# Shaping a Nanobody Against a TonB C-Terminal Domain

A charged protein surface poses a problem for any binder: water already satisfies its polar groups, so whatever covers them must offer good partners in exchange. The site considered here, on a TonB C-terminal domain-containing protein from Pseudomonadota, mixed acidic and basic helix residues with a few nonpolar side chains from an adjoining loop and strand.

Target sequence: MPSSDAAYLNNPKPAYPAISKRMGEQGKVVLRVLISADGLPQKVEISQSSGFDRLDRQAQEAVMRWRFVPGKRNGIPESMWNLVPVNFVLE

Starting nanobody (VHH): QVQLQESGGGLVQAGGSLRLSCAASERLSSIYGMGWFRQGPGKEREFAAAILIDVNLLYYADSVKGRFTISRDNDKNTVYLQMNSLKPDDTAVYYCAARRPSDGSLSRRPSEYDYWGQGTQVTVSS

In silico complex, binder last:
């Protein structure tokens, strides 16, 4: 299965948009990401919207810059879809 | 200032399909988002679908998910709404709308949209 969690990948969390902080916007975005055999994001779709298009947009932009451990079939890397949750919470 | 012209409405039997078009007076790349809203007889205007142009993020009302598809053609400065499996409850005037970047973040809210077309009638008979 594809993965984004390995520390050596150095995947930065999405920045919280300044306008969203000011407006009090929060929520969880779940992205559906097609990950190549080389660990690169090929497509990103919204599986679950946060309810705010600014947060959804920020999550997509960040994840498109991420690197992944690719999925394997019988030990051979191949393209696979993976769900990537991104949570925006204000303190 | 963006001018929008809808087309493609008409009469169709339940279960049928229609494709609505919305031609914009400027390049889609200068438009933050476009959406389709509809107003049925005796009802308030409601959200149907929207697209954030530069990132191709798509939003749908629950009542149309799986039946309607929003898409665009950058060369023709046009956004489409493909409507499949139409029901009598889909009967409405369909409006195309466009929005510039703003402090708002709600593609589903009509007040977030600055420019509106004149509407095209869709009638679904049983």
């Amino acid at each position: 299965m594809p993965s984004s969690d390995a520390a050596y990948l150095n995947n930065p969390k999405p920045a919280y948009p300044a306008i969203s902080k000011r407006m009090g916007e929060q929520g969880k975005v779940v992205l559906r990401v097609l990950i190549s055999a080389d660990g690169l994001p090929q497509k990103v779709e919204i599986s679950q919207s946060s309810g705010f298009d600014r947060l959804d947009r920020q999550a997509q932009e960040a994840v498109m810059r991420w690197r992944f451990v690719p999925g394997k079939r019988n030990g051979i890397p191949e393209s696979m879809w993976n769900l990537v949750p991104v949570n925006f919470v204000l303190e | 200032q963006v001018q929008l012209q809808e087309s493609g409405g008409g009469l169709v039997q339940a279960g049928g399909s229609l494709r609505l078009s919305c031609a914009a007076s400027e390049r889609l790349s200068s438009i933050y988002g476009m959406g389709w809203f509809r107003q049925g007889p005796g009802k308030e205007r409601e959200f149907a679908a929207a697209i954030l142009i530069d990132v191709n993020l798509l939003y749908y009302a629950d009542s149309v998910k799986g039946r309607f598809t929003i898409s665009r053609d950058n060369d023709k400065n046009t956004v489409y709404l493909q409507m499949n499996s139409l029901k009598p409850d889909d009967t409405a005037v369909y409006y195309c709308a466009a929005r510039r970047p703003s402090d708002g973040s709600l593609s589903r809210r009509p007040s977030e949209y600055d420019y509106w077309g004149q509407g095209t009638q869709v009638t679904v008979s049983s």

Structures and outcomes alike were computed, not measured, with each swap judged by how a structure prediction model rated the interface. Residues were numbered sequentially along each chain, without an antibody numbering scheme.

The starting design engaged the site through two loops. CDR2 lay against target I46, D53, D56, R57 and Q60, while CDR3 gripped target F52, D53 and R54. Each mutant was made from the best design so far, called the template, and compared with it.

## The CDR2 turn and the target helix

The first mutant combined V55->T and N56->D in CDR2, and its predicted affinity decreased sharply. Binder V55 had rested against target R57 and made a backbone hydrogen bond to Q60, whereas binder N56 had no lasting contact. The swaps added a hydroxyl and a negative charge to the turn. The model could not place the mutant reliably, and this result alone could not divide the blame.

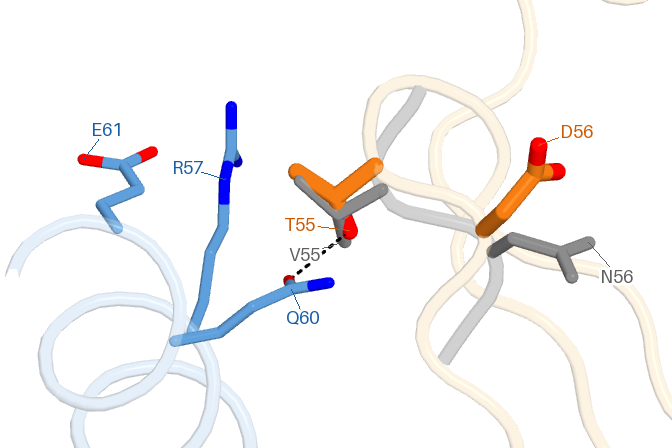
The V55->T and N56->D swaps near target R57, Q60 and E61, with old side chains in gray, new ones in orange and target residues in blue. These views use one predicted model apiece and draw its polar contacts as dashes; the text follows the consensus of the predictions, so the two can differ.

With V55->T alone, computed binding went down, though less steeply. Threonine has nearly the shape of valine but replaces a methyl group with a hydroxyl, which in this template may have suited the contact with target R57 less well. No dependable pose was available to check that. The larger loss in the double mutant suggested that N56->D had done additional harm.

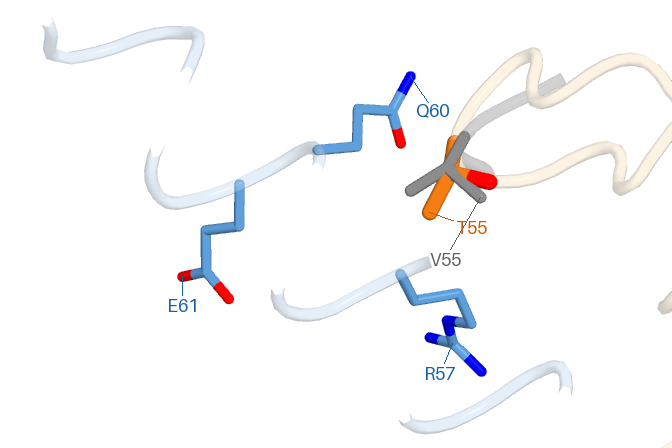
The V55->T swap beside target R57, Q60 and E61.

Pairing D54->E in CDR2 with S105->T in CDR3 made the nanobody far less likely to bind, by the model. Binder D54 had formed a salt bridge with target R57. Binder S105 had nestled against target F52 and R54 while hydrogen-bonding to D53 and the R54 backbone. Both swaps kept the functional group and added just one carbon, yet the pose became uncertain. At least one position probably depended on precise geometry.

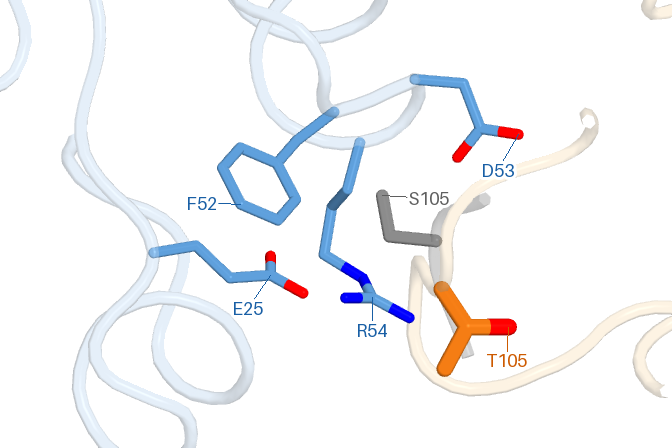
The S105->T swap, overlaid on the earlier design's pose, with target E25, F52, D53 and R54.

## CDR3 and the loop before the helix

The CDR3 swap P110->V decreased predicted affinity. Binder P110 had made no steady contact with the target, and the mutant had no convincing pose, so contacts did not explain the loss. Proline restricts the backbone, which made an indirect effect on loop shape possible.

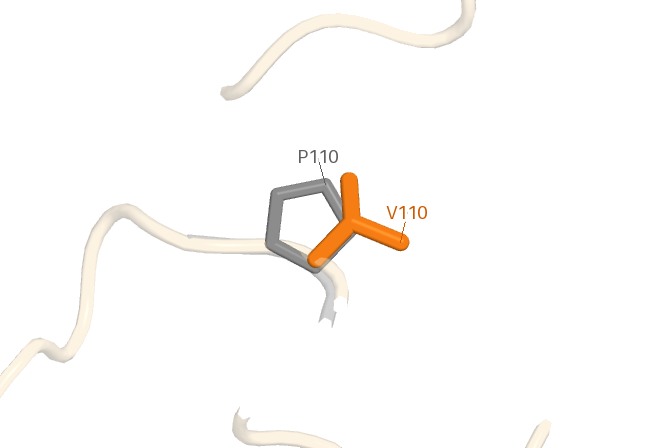
The P110->V swap, overlaid on the earlier design's pose, with no target residue near enough to draw.

After L106->M, also in CDR3, computed binding went down. Binder L106 had leaned on the aromatic ring of target F52, but the methionine mutant could not be positioned with confidence. Both side chains are nonpolar, so the branched, less flexible shape of leucine may have mattered as well as its hydrophobicity.

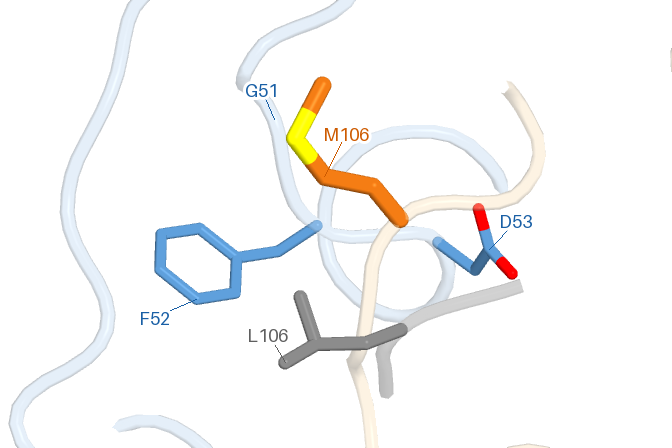
The L106->M swap beside target G51, F52 and D53.

The next mutant carried S107->Y and P110->V in CDR3, and predicted affinity increased greatly. Binder S107 had offered a hydrogen bond to target D53. The tyrosine instead hydrogen-bonded to target S49 and lay across S49, G51 and D53. Glycine has no side chain, so target G51 plausibly left room for a flat ring to approach the backbone. Binder V110, like the proline, had no steady contact, and binder G104 lost its backbone hydrogen bond to target R54.

Since P110->V alone had been unfavorable, the gain pointed to the tyrosine, although whether valine helped in its company remained unknown. This mutant became the template, with both swaps carried forward.

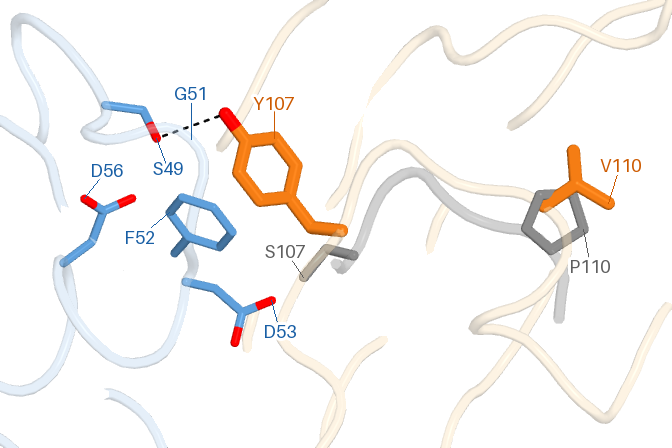
The S107->Y and P110->V swaps, with target S49, G51, F52, D53 and D56.

Introducing S105->R into the new template sent computed binding far down. The small binder serine had sat against target F52 and hydrogen-bonded to the backbone of D53 and R54. Arginine might seem a natural partner for the nearby target acids E25 and D53, but no reliable pose emerged. It was probably too bulky for a place where the two backbones met.

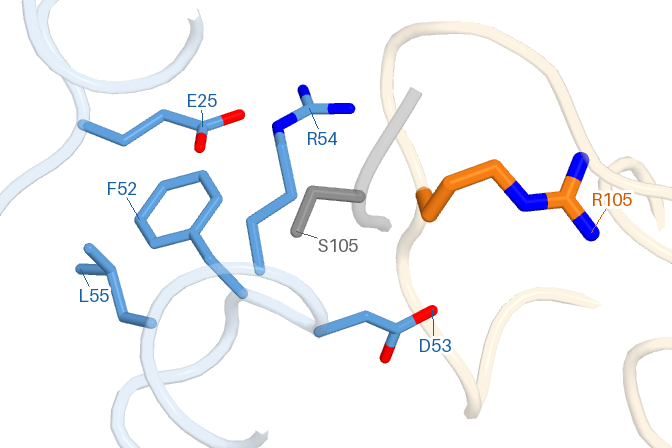
The S105->R swap among target E25, F52, D53, R54 and L55.

## CDR2 across the helix and strand

In CDR2, L57->R left the nanobody much less likely to bind, by the model. Binder L57 had fitted between target I46 on the strand and D56, R57 and Q60 on the helix. The mutant lacked a trustworthy pose, perhaps because it brought a positive charge up against nonpolar I46 and the target's own R57.

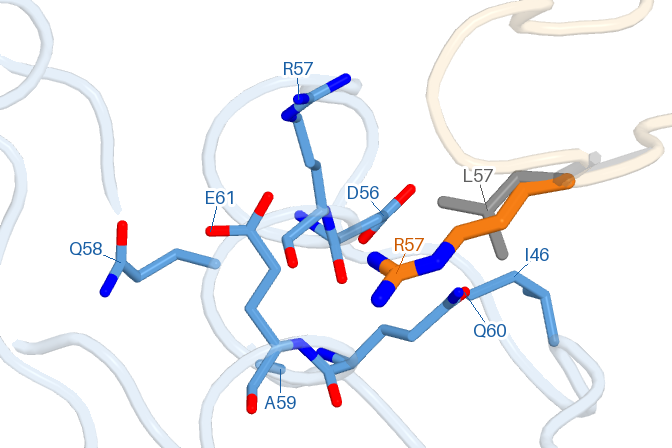
The binder's L57->R swap, overlaid on the earlier design's pose, with target residues including I46, D56, R57 and Q60.

V55->T was then tried on the template containing Y107 and V110, and predicted affinity increased. Threonine kept both of valine's interactions, touching target R57 and making the backbone hydrogen bond to Q60. The differences appeared in CDR3, where binder S105 gained a hydrogen bond to target E25 and lost its side-chain bonds to the D53 and R54 backbone.

The local contacts did not explain why a previously harmful swap now helped, though a small shift in how the nanobody sat may have contributed. The value of the swap evidently depended on the surrounding sequence. T55 joined the template.

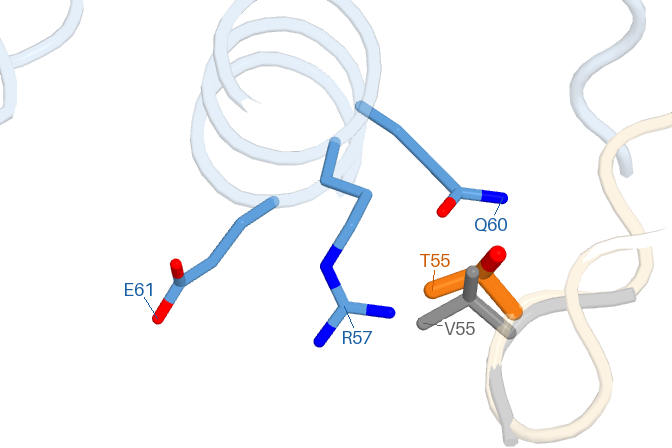
The V55->T swap in the later template, beside target R57, Q60 and E61.

Y59->F, in the same loop, caused a large decrease in predicted affinity. In the template, binder Y59 had contacted target I46, S49, D53 and D56 and hydrogen-bonded to D56. Phenylalanine retained the ring and lacked only the hydroxyl, yet the model no longer settled on a pose. A likely reason was that the ring would cover the target's D56 carboxylate without giving it a partner.

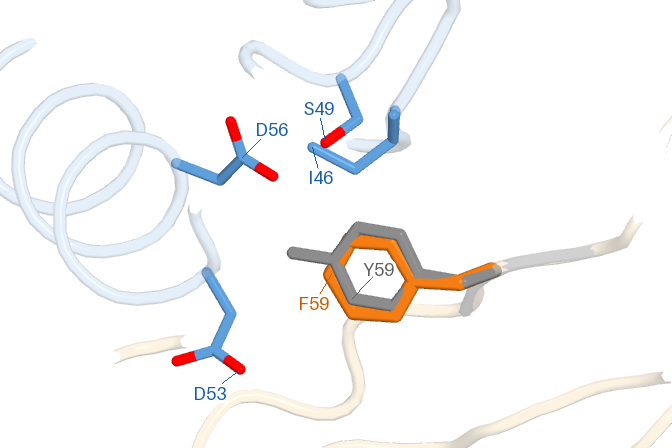
The Y59->F swap, overlaid on the earlier design's pose, with target I46, S49, D53 and D56.

## The loops surrounding target D53

When Y32->N in CDR1 was combined with L52->I in CDR2, computed binding dropped steeply. In this template both binder residues had touched target D53 and R57, and Y32 had also hydrogen-bonded to D53. The shorter asparagine made no stable contact, isoleucine kept only D53, and binder L57 also lost its contact with target R57. Thinner packing around that arginine and the missing hydrogen bond could account for the result, but neither swap was tested alone.

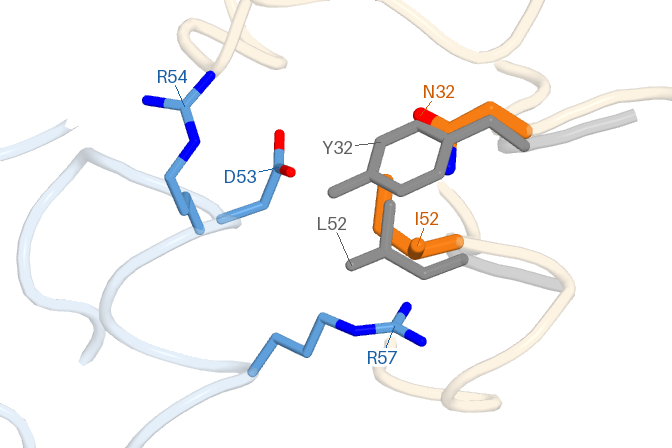
The L52->I and Y32->N swaps around target D53, R54 and R57.

A mutant with S105->T and L106->R in CDR3 was less likely to bind, by the model. Threonine preserved the serine's packing and its backbone bond to target D53, and exchanged the hydrogen bond to E25 for bonds to D53 and the R54 backbone. Arginine, like leucine, lay against target F52, but binder Y107 no longer rested on D53. The new hydrogen bonds thus brought no net benefit. The cost may have come from the disturbed tyrosine, the lost E25 bond or the charge beside F52.

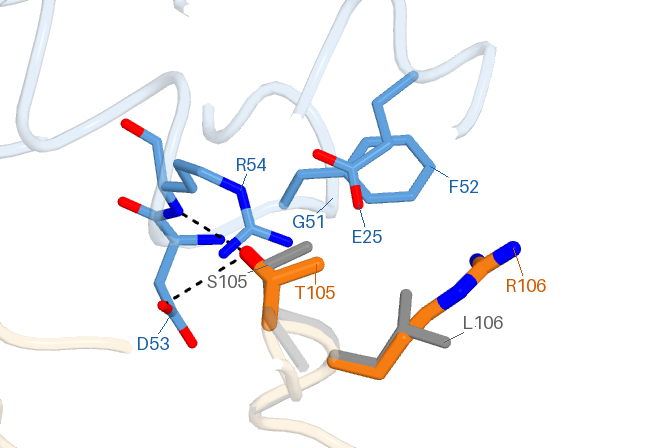
The S105->T and L106->R swaps, with target E25, G51, F52, D53 and R54.

Y32->W in CDR1 and L57->M in CDR2 together decreased predicted affinity substantially. Tryptophan put a larger ring system in place of the tyrosine that had hydrogen-bonded to target D53, and methionine replaced the branched leucine next to target I46. Aromatic and nonpolar character were both conserved, so a poorer fit seemed likely. Without a credible pose, it could not be traced to either position.

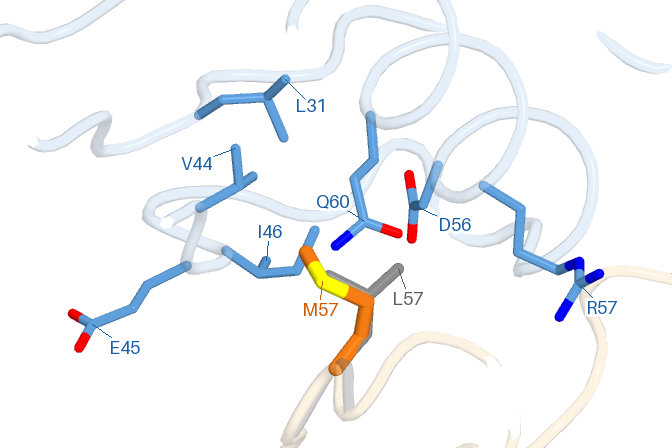
The L57->M swap, overlaid on the earlier design's pose, with target residues including V44, I46, D56, R57 and Q60.

With L57->H in CDR2 and R99->K in CDR3, computed binding fell a long way. Binder R99 had formed a salt bridge with target D53. Lysine kept the charge but lacked arginine's reach and flat array of hydrogen-bond donors, while histidine brought a polar ring to the leucine's place by target I46. The complex was too uncertain to interpret, and either swap could have been responsible.

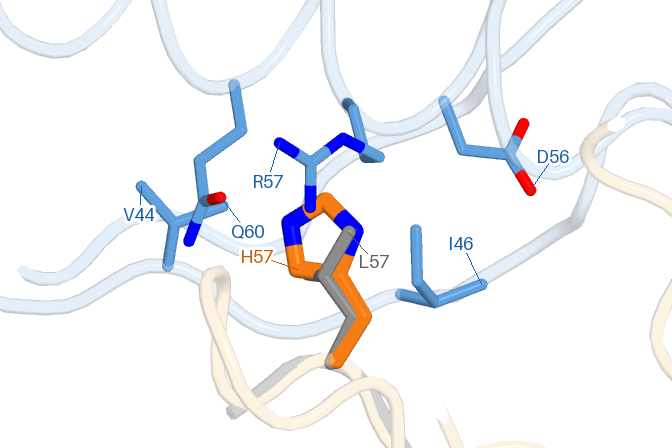
The L57->H swap, overlaid on the earlier design's pose, with target V44, I46, D56, R57 and Q60.

The single CDR3 swap Y107->N made binding far less likely, by the model. Where the tyrosine had covered target S49, G51 and D53 and hydrogen-bonded to S49, asparagine only grazed D53. Binder S105 also lost its packing against target R54. Together with the earlier comparison to serine, this suggested that a small polar side chain could not span the target loop as tyrosine did.

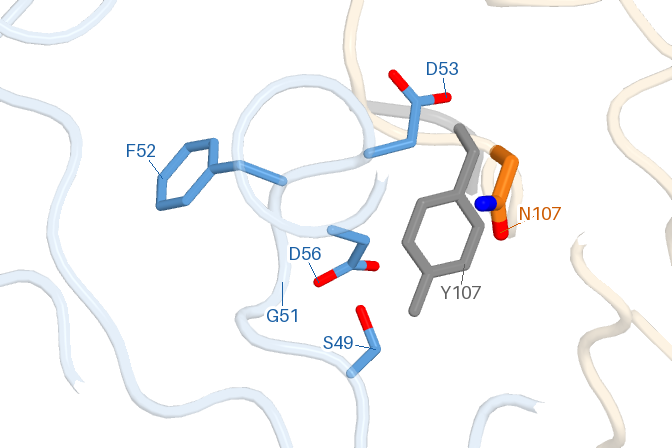
The Y107->N swap beside target S49, G51, F52, D53 and D56.

Combining L52->Q in CDR2 with L106->K in CDR3 produced a steep decrease in predicted affinity. Binder L52 had lain against target D53 and R57, and binder L106 against target F52. The mutant, with one polar and one charged replacement, had no well-defined pose. Loss of nonpolar packing was a reasonable explanation, though the two effects could not be separated.

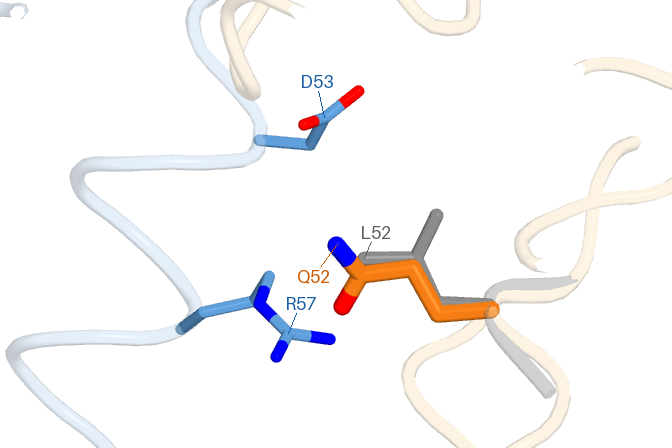
The L52->Q swap, overlaid on the earlier design's pose, with target D53 and R57.

## The whole interface

The best design carried V55->T, S107->Y and P110->V. By the model, it was far more likely to bind than the starting nanobody, and its interface was predicted with moderate confidence.

Final sequence: QVQLQESGGGLVQAGGSLRLSCAASERLSSIYGMGWFRQGPGKEREFAAAILIDTNLLYYADSVKGRFTISRDNDKNTVYLQMNSLKPDDTAVYYCAARRPSDGSLYRRVSEYDYWGQGTQVTVSS

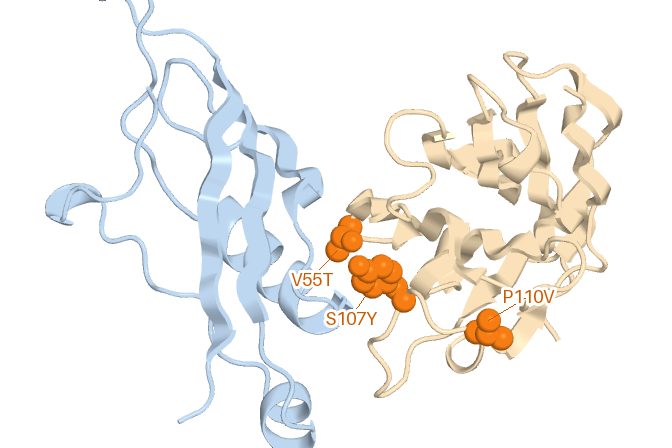
The final complex, with the target in pale blue, the binder in pale orange and side chains that differ from the start as orange spheres.

The predictions favored a binder that gave the target's charges polar partners and surrounded them with close packing. Target D53 lay at the center, met by the charge of binder R99, a hydrogen bond from Y32 and the backbone of S105. Binder Y59 supplied a hydroxyl for target D56, while binder D54 and D103 formed salt bridges with target R57 and R22, respectively.

Single swaps gave the clearest preferences in the binder: tyrosine at 107 to cover the target loop at S49 and G51, tyrosine at 59, leucines at 57 and 106 against target I46 and F52, and a small serine at 105. Threonine at 55 was favored only once Y107 and V110 were present. Support for keeping binder Y32, L52, D54 and R99 was less direct, coming from their contacts and from double mutants.

The predictions argued against arginine at binder positions 57 and 105, a short side chain at 107 and removal of the hydroxyl at 59. Even swaps within a chemical class usually lowered computed binding, which suggested that this site wanted side chains of a particular length and shape as well as a matching charge.